Interviewer: How does a binder grip a surface where nonpolar side chains lie among charged ones, on strands bordered by an acidic loop? That is the problem at this site on a DUF3168 domain-containing protein from Microvirga. Our binder is a nanobody, numbered sequentially along its chain.

Target sequence: MSDPSLALQGAIVAALKALGTPAGANVFDRVPDSNPFPRITVGGGQSVPVDEDCYEGTESTIQIDAWSREVGFPQVKQIASAIRARFHNGDLTLSGHTLELMKIETIAYERDSDGLTSRARIQLRALTQPKD

Starting nanobody: QVQLQESGGGLVQTGGSLRLSCKASGRSFDNYAMAWSRQAPGKQREFVASISWNGRLTYYSGSVKGRFTVSRDNAKETVYLQMNDLKPEDSAVYYCAALKSLRPSRNLNRYEYWGRGTQVTVSS

In silico complex, binder last:
Amino acid sequence: MSDPSLALQGAIVAALKALGTPAGANVFDRVPDSNPFPRITVGGGQSVPVDEDCYEGTESTIQIDAWSREVGFPQVKQIASAIRARFHNGDLTLSGHTLELMKIETIAYERDSDGLTSRARIQLRALTQPKD
Amino acid sequence: QVQLQESGGGLVQTGGSLRLSCKASGRSFDNYAMAWSRQAPGKQREFVASISWNGRLTYYSGSVKGRFTVSRDNAKETVYLQMNDLKPEDSAVYYCAALKSLRPSRNLNRYEYWGRGTQVTVSS
């Protein structure tokens, strides 16, 4: 059973960059030294094989964060809303895999400890099967 | 907490149809996969059908496949079971169940919340 993790990460990053949010192309798994705002970060995620009902698939959980230093929460909420619209019950083209289900499970908003940065923490869930 | 209430059961002739409804109350119905099970007197509860949170993935037991259709309306917080071409062996109490999971399951032990059931009786 091949791991969909690389295909999911790449497709999610590409879709986020194409989305046209205020973050633009500032979509990273590792934030560069320039530390741009606003930005979107994509976590490493977790993948678990689904081994039930003769189903050959993988369930993955991926954290997506949006970050803003504009006053209050409006910009980070704008970014999170666009992310939800694209990914909740949406589709992705994956190399070597088929996406079966995709869901935005939660979105939480918080102020960072520095008092200046707003964060939207977004949990994405996906169910995939290998194509072959 | 999710509370589930089935309705739509009754007496029907062989070959007939019924539509069961399961109304959910509680928070976040759209986070739950849903299932239908049934239990006839003296028998163990058996899986009938299940459906993902968004309705796109469904499973059916072999005994009902092609005759029953599970669906859901998240705005109404309701899951349905359309039962066509009913047979006497379909007579049972039908229960709906909820599982907080992306993928629905055929394993009834995975389901966290259960309704009180609705009786379906198919006369010959």

Designer: It has to cover the nonpolar patches while giving partners to any polar groups it shields from water. The structures and binding effects here, however plausible, are computed rather than measured.

Interviewer: With the starting nanobody as the reference, what does Arg103His in CDR3 do?

Designer: It is predicted to be beneficial and becomes the reference. Histidine keeps arginine's packing on target Val50, Tyr55 and Leu127, and replaces the salt bridge to target Glu52 with a hydrogen bond and packing. Elsewhere some contacts fade, but binder Asp30, Lys100 and Ser101 gain polar links to target Lys103, Glu105 and Glu59, respectively. The compact ring may let the loops seat differently.

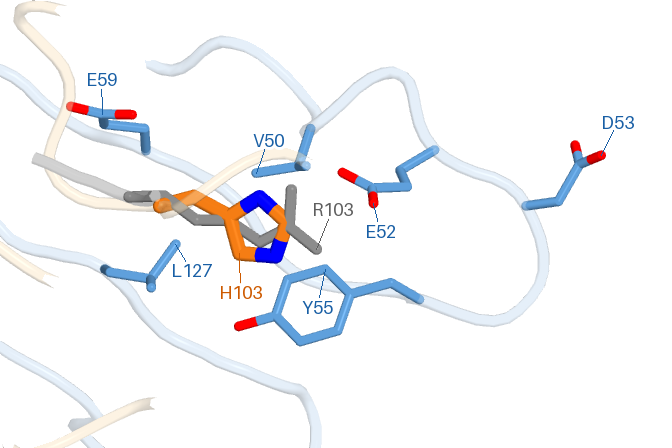
Arg103His near target Val50, Glu52, Tyr55 and Leu127, with the old side chain gray, the new one orange and target residues blue. Here and below, any dashes link polar atoms that lie close in one sampled model; the description keeps to bonds found in a majority of the models.

Interviewer: What about Leu57Phe in CDR2?

Designer: Predicted binding is greatly reduced. The leucine only grazes target Glu100, Leu101 and Leu127, and with phenylalanine no reliable complex emerges. Light contact need not mean there is room for a rigid ring.

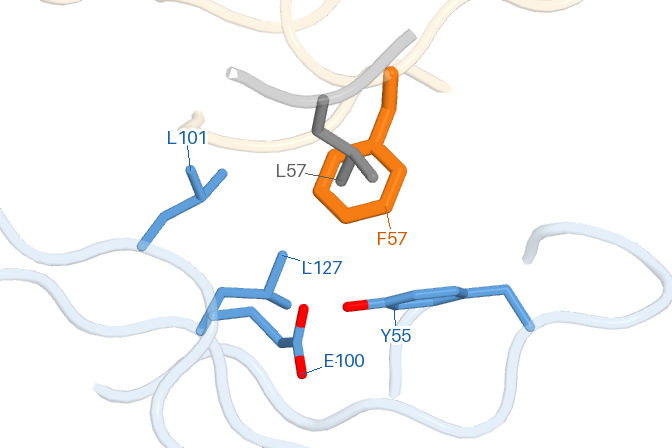
Leu57Phe beside target Glu100, Leu101 and Leu127.

Interviewer: And Arg56Lys with Leu57Ala, both in CDR2?

Designer: That variant ranks far worse, with no dependable pose. Binder Arg56 hydrogen-bonds to target Asn89 in the reference. Lysine keeps its charge, while alanine removes most of the neighboring leucine's nonpolar surface, but this pair alone cannot tell us which matters.

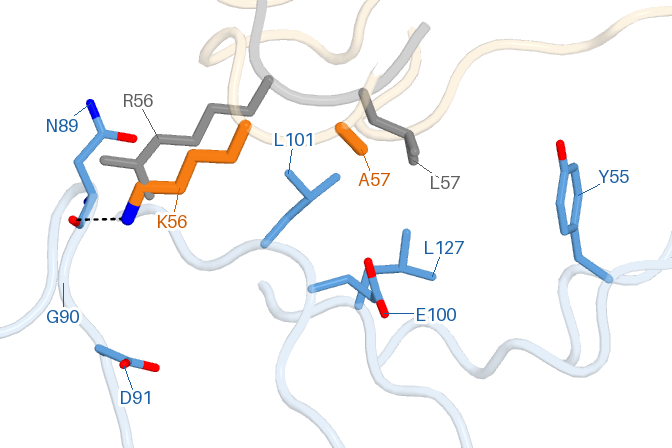
Arg56Lys and Leu57Ala near target Asn89, Asp91 and Leu101.

Interviewer: How does Leu57Trp fare?

Designer: It is predicted to be strongly deleterious. The leucine's glancing contacts again give way to an uncertain placement. Together with phenylalanine, this suggests that aromatic bulk fits poorly here.

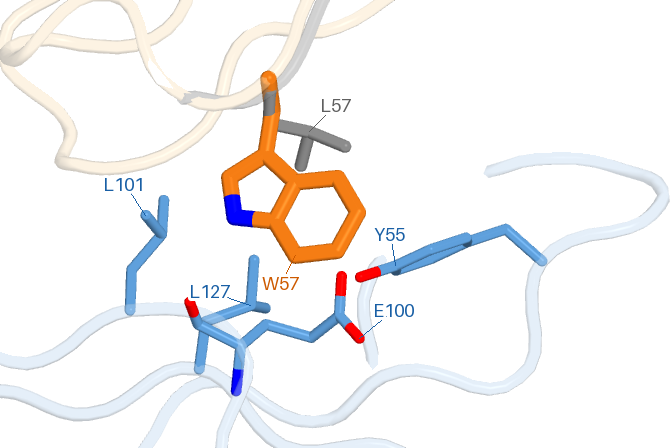
Leu57Trp laid onto the reference pose, near target Glu100, Leu101 and Leu127.

Interviewer: Suppose Ser28Thr in CDR1 accompanies His103Tyr?

Designer: Predicted binding is essentially unchanged, so the reference stays. Neither residue at binder position 28 touches the target consistently. Tyrosine retains only histidine's packing on target Val50, and the polar links from binder Asp30, Lys100 and Ser101 disappear. CDR2 gains contacts with target Asn89 and Leu101, which may compensate.

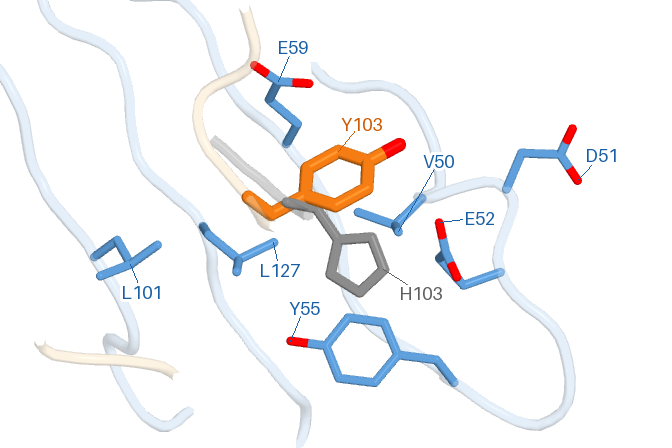
His103Tyr near target Val50, Glu52, Tyr55 and Leu127.

Interviewer: What happens with Leu102Arg in CDR3?

Designer: It ranks much worse and cannot be placed with confidence. The leucine packs against target Glu59, Lys103, Arg125, Ala126 and Leu127, and its backbone hydrogen-bonds to Glu59. Charged residues have nonpolar stems that leucine can rest on, whereas arginine would probably crowd a positive charge against the target's lysine and arginine.

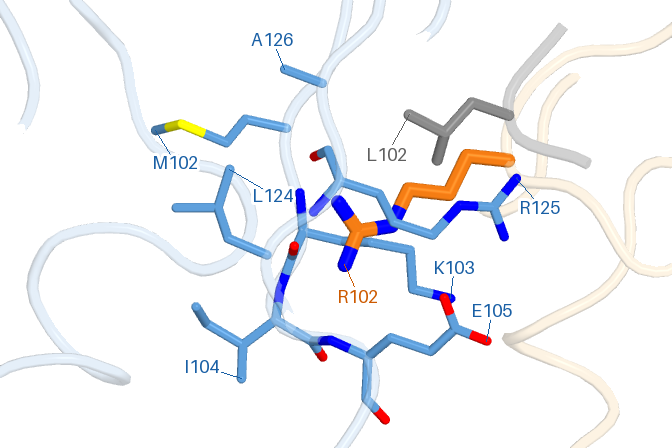
Leu102Arg laid onto the reference pose, near target Lys103, Arg125 and Ala126.

Interviewer: And His103Tyr with Ser105Arg, also in CDR3?

Designer: The pair is predicted to be deleterious. Tyrosine packs on target Val50, Tyr55 and Leu127, but both edited positions lose their hydrogen bonds to target Glu52. Arginine merely lies against that glutamate, forming no salt bridge. Binder Asp30, Lys100 and Ser101 again lose their links, despite added CDR2 packing. Since the earlier tyrosine variant is neutral, I suspect the arginine, though it is not isolated.

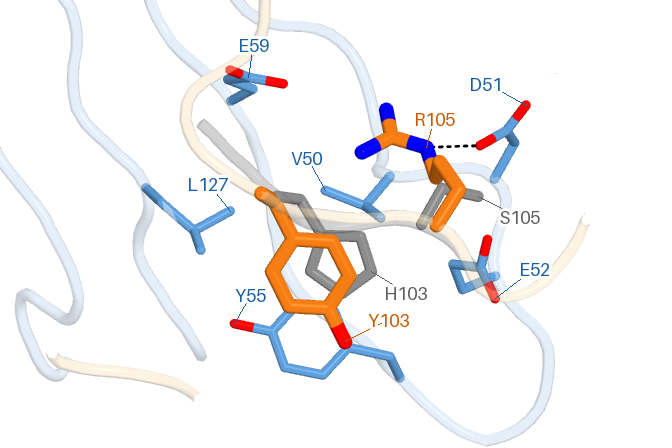
His103Tyr and Ser105Arg near target Val50, Glu52 and Tyr55.

Interviewer: What of Tyr59Gly in CDR2 with Ser101Arg in CDR3?

Designer: Predicted binding is sharply reduced. Glycine gives up a faint contact with target Tyr55. Arginine trades serine's hydrogen bond to target Glu59 for a salt bridge to target Glu52, which binder Arg110 also reaches. Meanwhile binder His103 and Arg106 lose hydrogen bonds to Glu52, and binder Leu102 exchanges target Leu127 for Leu101. The new charge pairs may come at the cost of CDR3's fit, though glycine could also loosen CDR2.

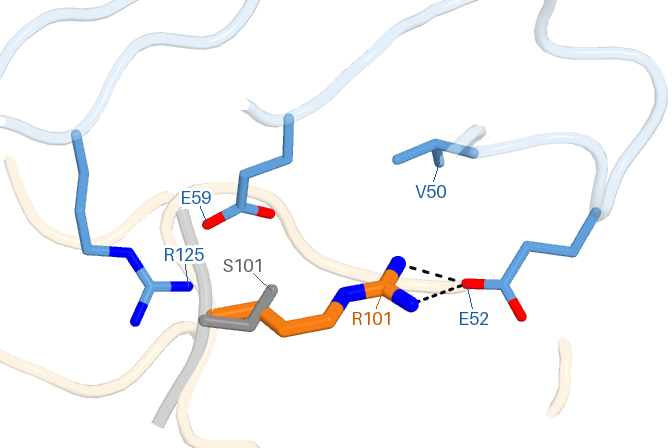
Ser101Arg near target Glu52 and Glu59.

Interviewer: How about His103Met with Arg106Ala, both in CDR3?

Designer: This ranks far worse and yields no trustworthy pose. In the reference, binder Arg106 holds target Glu52 through packing, a salt bridge and a backbone hydrogen bond. Alanine cannot make the bridge, and methionine cannot donate histidine's hydrogen bond to the same glutamate. Either loss could matter.

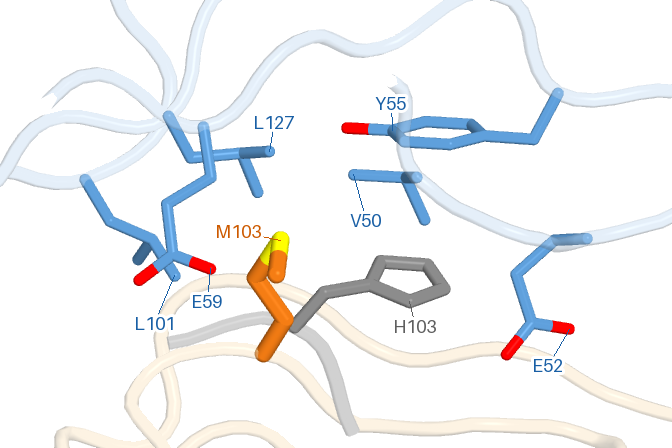
His103Met near target Val50, Glu52, Tyr55 and Leu127.

Interviewer: And Asp30Met in CDR1 with Trp53Gln in CDR2?

Designer: Together they are predicted to be strongly deleterious, leaving the binding mode unresolved. Binder Asp30 bonds to target Lys103 through its backbone, which methionine could in principle still do. Binder Trp53 covers target His88, Asn89 and Lys103 with a broad face that glutamine lacks. That seems the likelier loss, but the edits are not separated.

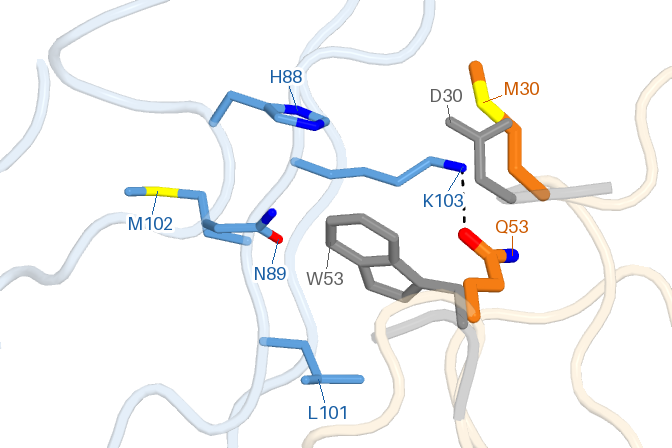
Trp53Gln and Asp30Met near target His88, Asn89 and Lys103.

Interviewer: What does Arg56Lys do alongside Lys100His in CDR3?

Designer: Predicted binding is improved, and both edits enter the reference. Binder Lys56 keeps the hydrogen bond to target Asn89 and adds packing on target Leu101. Binder His100 replaces a salt bridge to target Glu105 with packing there and hydrogen bonds to both Glu105 and target Arg125. Histidine can donate and accept, which may suit those oppositely charged neighbors. Credit stays with the pair, but lysine's acceptability here points toward Leu57Ala as the earlier liability.

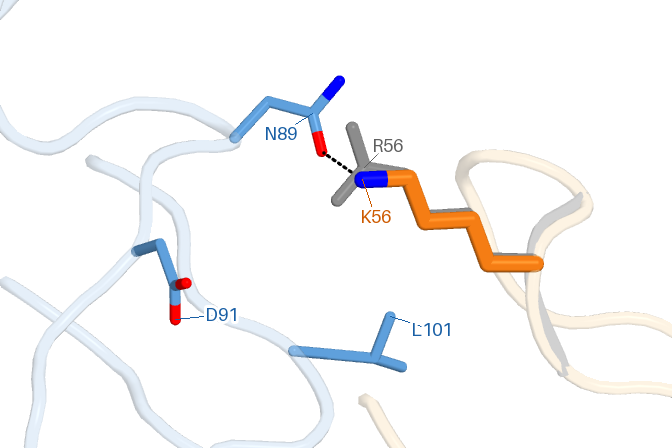
Arg56Lys near target Asn89, Asp91 and Leu101.

Interviewer: What about Asn31Ile in CDR1?

Designer: It ranks worse. Asparagine hydrogen-bonds to target Lys103, while isoleucine only brushes it. A hydrocarbon side chain offers the lysine's charged tip no acceptor, which probably explains the decline.

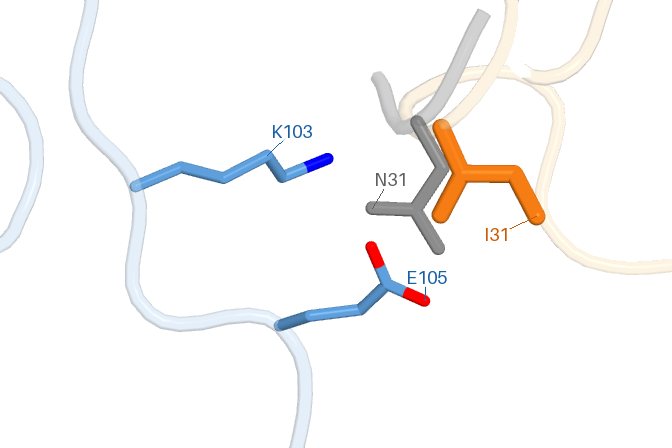
Asn31Ile beside target Lys103 and Glu105.

Interviewer: And Leu57Ile with Ser105Tyr?

Designer: This variant is predicted to be beneficial and becomes the reference. Isoleucine packs on target Leu101, where leucine had only marginal contacts nearby. Tyrosine surrenders serine's hydrogen bond to target Glu52, but lies across target Val50, Asp51 and Glu52 and bonds to Asp51's backbone. Binder Asn107 adds a backbone hydrogen bond to Glu52. Both edits appear to fit more closely, and either may contribute.

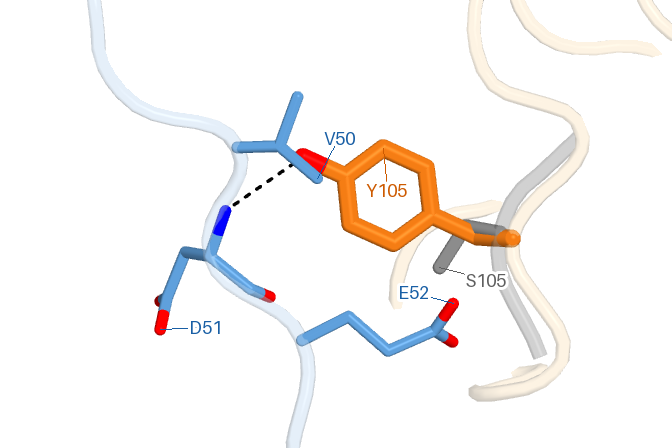
Ser105Tyr beside target Val50, Asp51 and Glu52.

Interviewer: How does the same swap, Leu102Ile, fare in CDR3?

Designer: Predicted binding is reduced. Isoleucine keeps leucine's packing partners and adds target Leu101, but the backbone hydrogen bond to target Glu59 goes, as does binder His100's bond to target Arg125. Branching closer to the backbone may nudge the loop out of position.

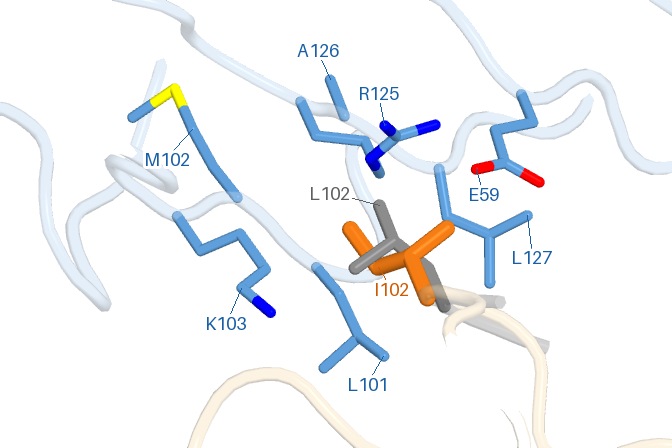
Leu102Ile among target Glu59, Leu101, Lys103, Arg125 and Leu127.

Interviewer: And Leu102Tyr?

Designer: It ranks far worse, with no convincing complex. The space leucine fills between target Glu59, Lys103, Arg125 and Leu127 probably cannot take a long, flat ring. With arginine and isoleucine, that suggests a preference for leucine's particular shape.

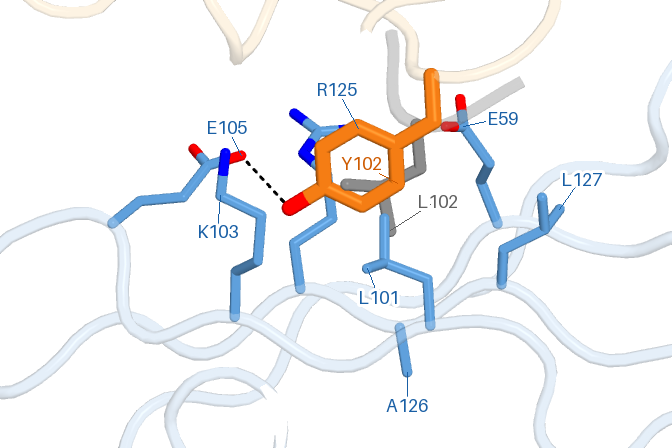
Leu102Tyr near target Glu59, Lys103, Arg125 and Leu127.

Interviewer: What if Ser101Gly accompanies Leu102Tyr?

Designer: The combination is predicted to be strongly deleterious, again without a reliable pose. Glycine removes serine's hydroxyl, a partner for target Glu59, and any added flexibility fails to accommodate tyrosine. Since tyrosine alone is so disruptive, we learn little about glycine itself.

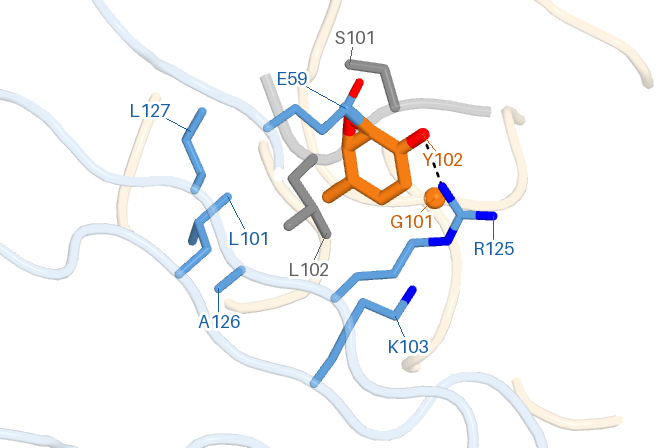
Leu102Tyr and Ser101Gly near target Glu59, Arg125 and Leu127.

Interviewer: What about Tyr105Gly with Asn107Phe in CDR3?

Designer: That ranks worse. Glycine loses tyrosine's packing and hydrogen bond, barely reaching target Glu52. Phenylalanine packs on target Asp51, Glu52 and Asp53, but position 107's backbone hydrogen bond disappears. So do bonds from binder His100, His103 and Arg106 to target Arg125, Glu52 and Asp53, respectively. The added packing apparently cannot repay those losses.

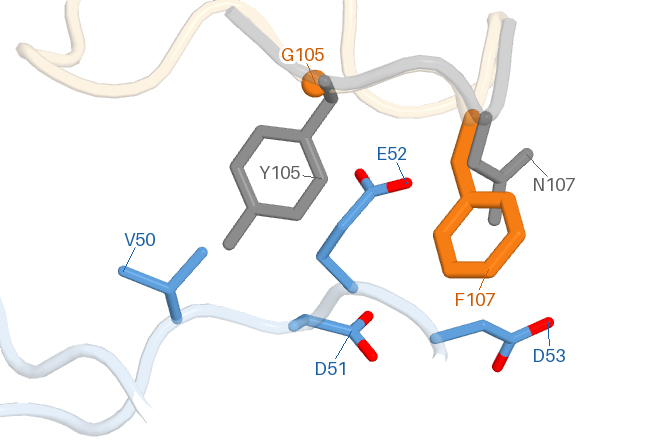
Tyr105Gly and Asn107Phe near target Val50, Asp51, Glu52 and Asp53.

Interviewer: Which design comes out best overall?

Designer: The reference carrying Arg56Lys, Leu57Ile, Lys100His, Arg103His and Ser105Tyr. It ranks far better than the start, and its interface is predicted with confidence.

Final nanobody: QVQLQESGGGLVQTGGSLRLSCKASGRSFDNYAMAWSRQAPGKQREFVASISWNGKITYYSGSVKGRFTVSRDNAKETVYLQMNDLKPEDSAVYYCAALHSLHPYRNLNRYEYWGRGTQVTVSS

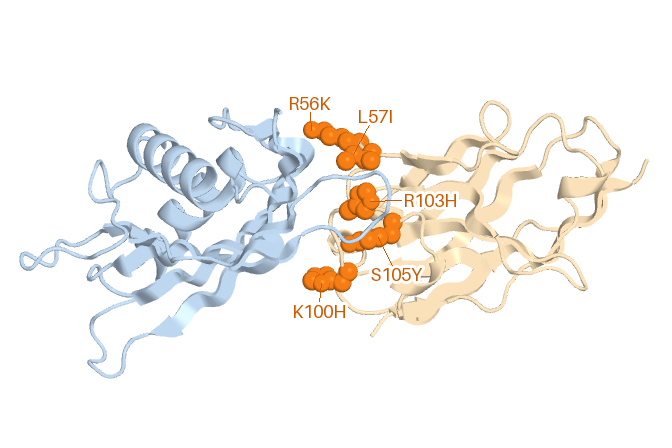
The final complex, with the target pale blue, the binder pale orange and side chains that differ from the start as orange spheres.

Interviewer: So what does this target want from a binder?

Designer: On the strands, the predictions favor leucine at binder position 102, flanked by small, polar Ser101 for target Glu59 and by His100 for target Glu105 and Arg125. Along the acidic loop they favor rings that both pack and hydrogen-bond, binder His103 and Tyr105, with Arg106 pairing with target Glu52 and Arg110 with target Asp51.

Target Lys103 is best served by an acceptor such as binder Asn31 and by the broad face of binder Trp53. In CDR2, Asn54 and Lys56 supply hydrogen bonds to target Asn89, while a medium aliphatic residue at 57 suits target Leu101.

The predictions disfavor aromatics at binder position 57, a nonpolar replacement at 31, and arginine, tyrosine or even isoleucine at 102. They also caution against extra salt bridges or packing that come at the expense of CDR3's hydrogen bonds.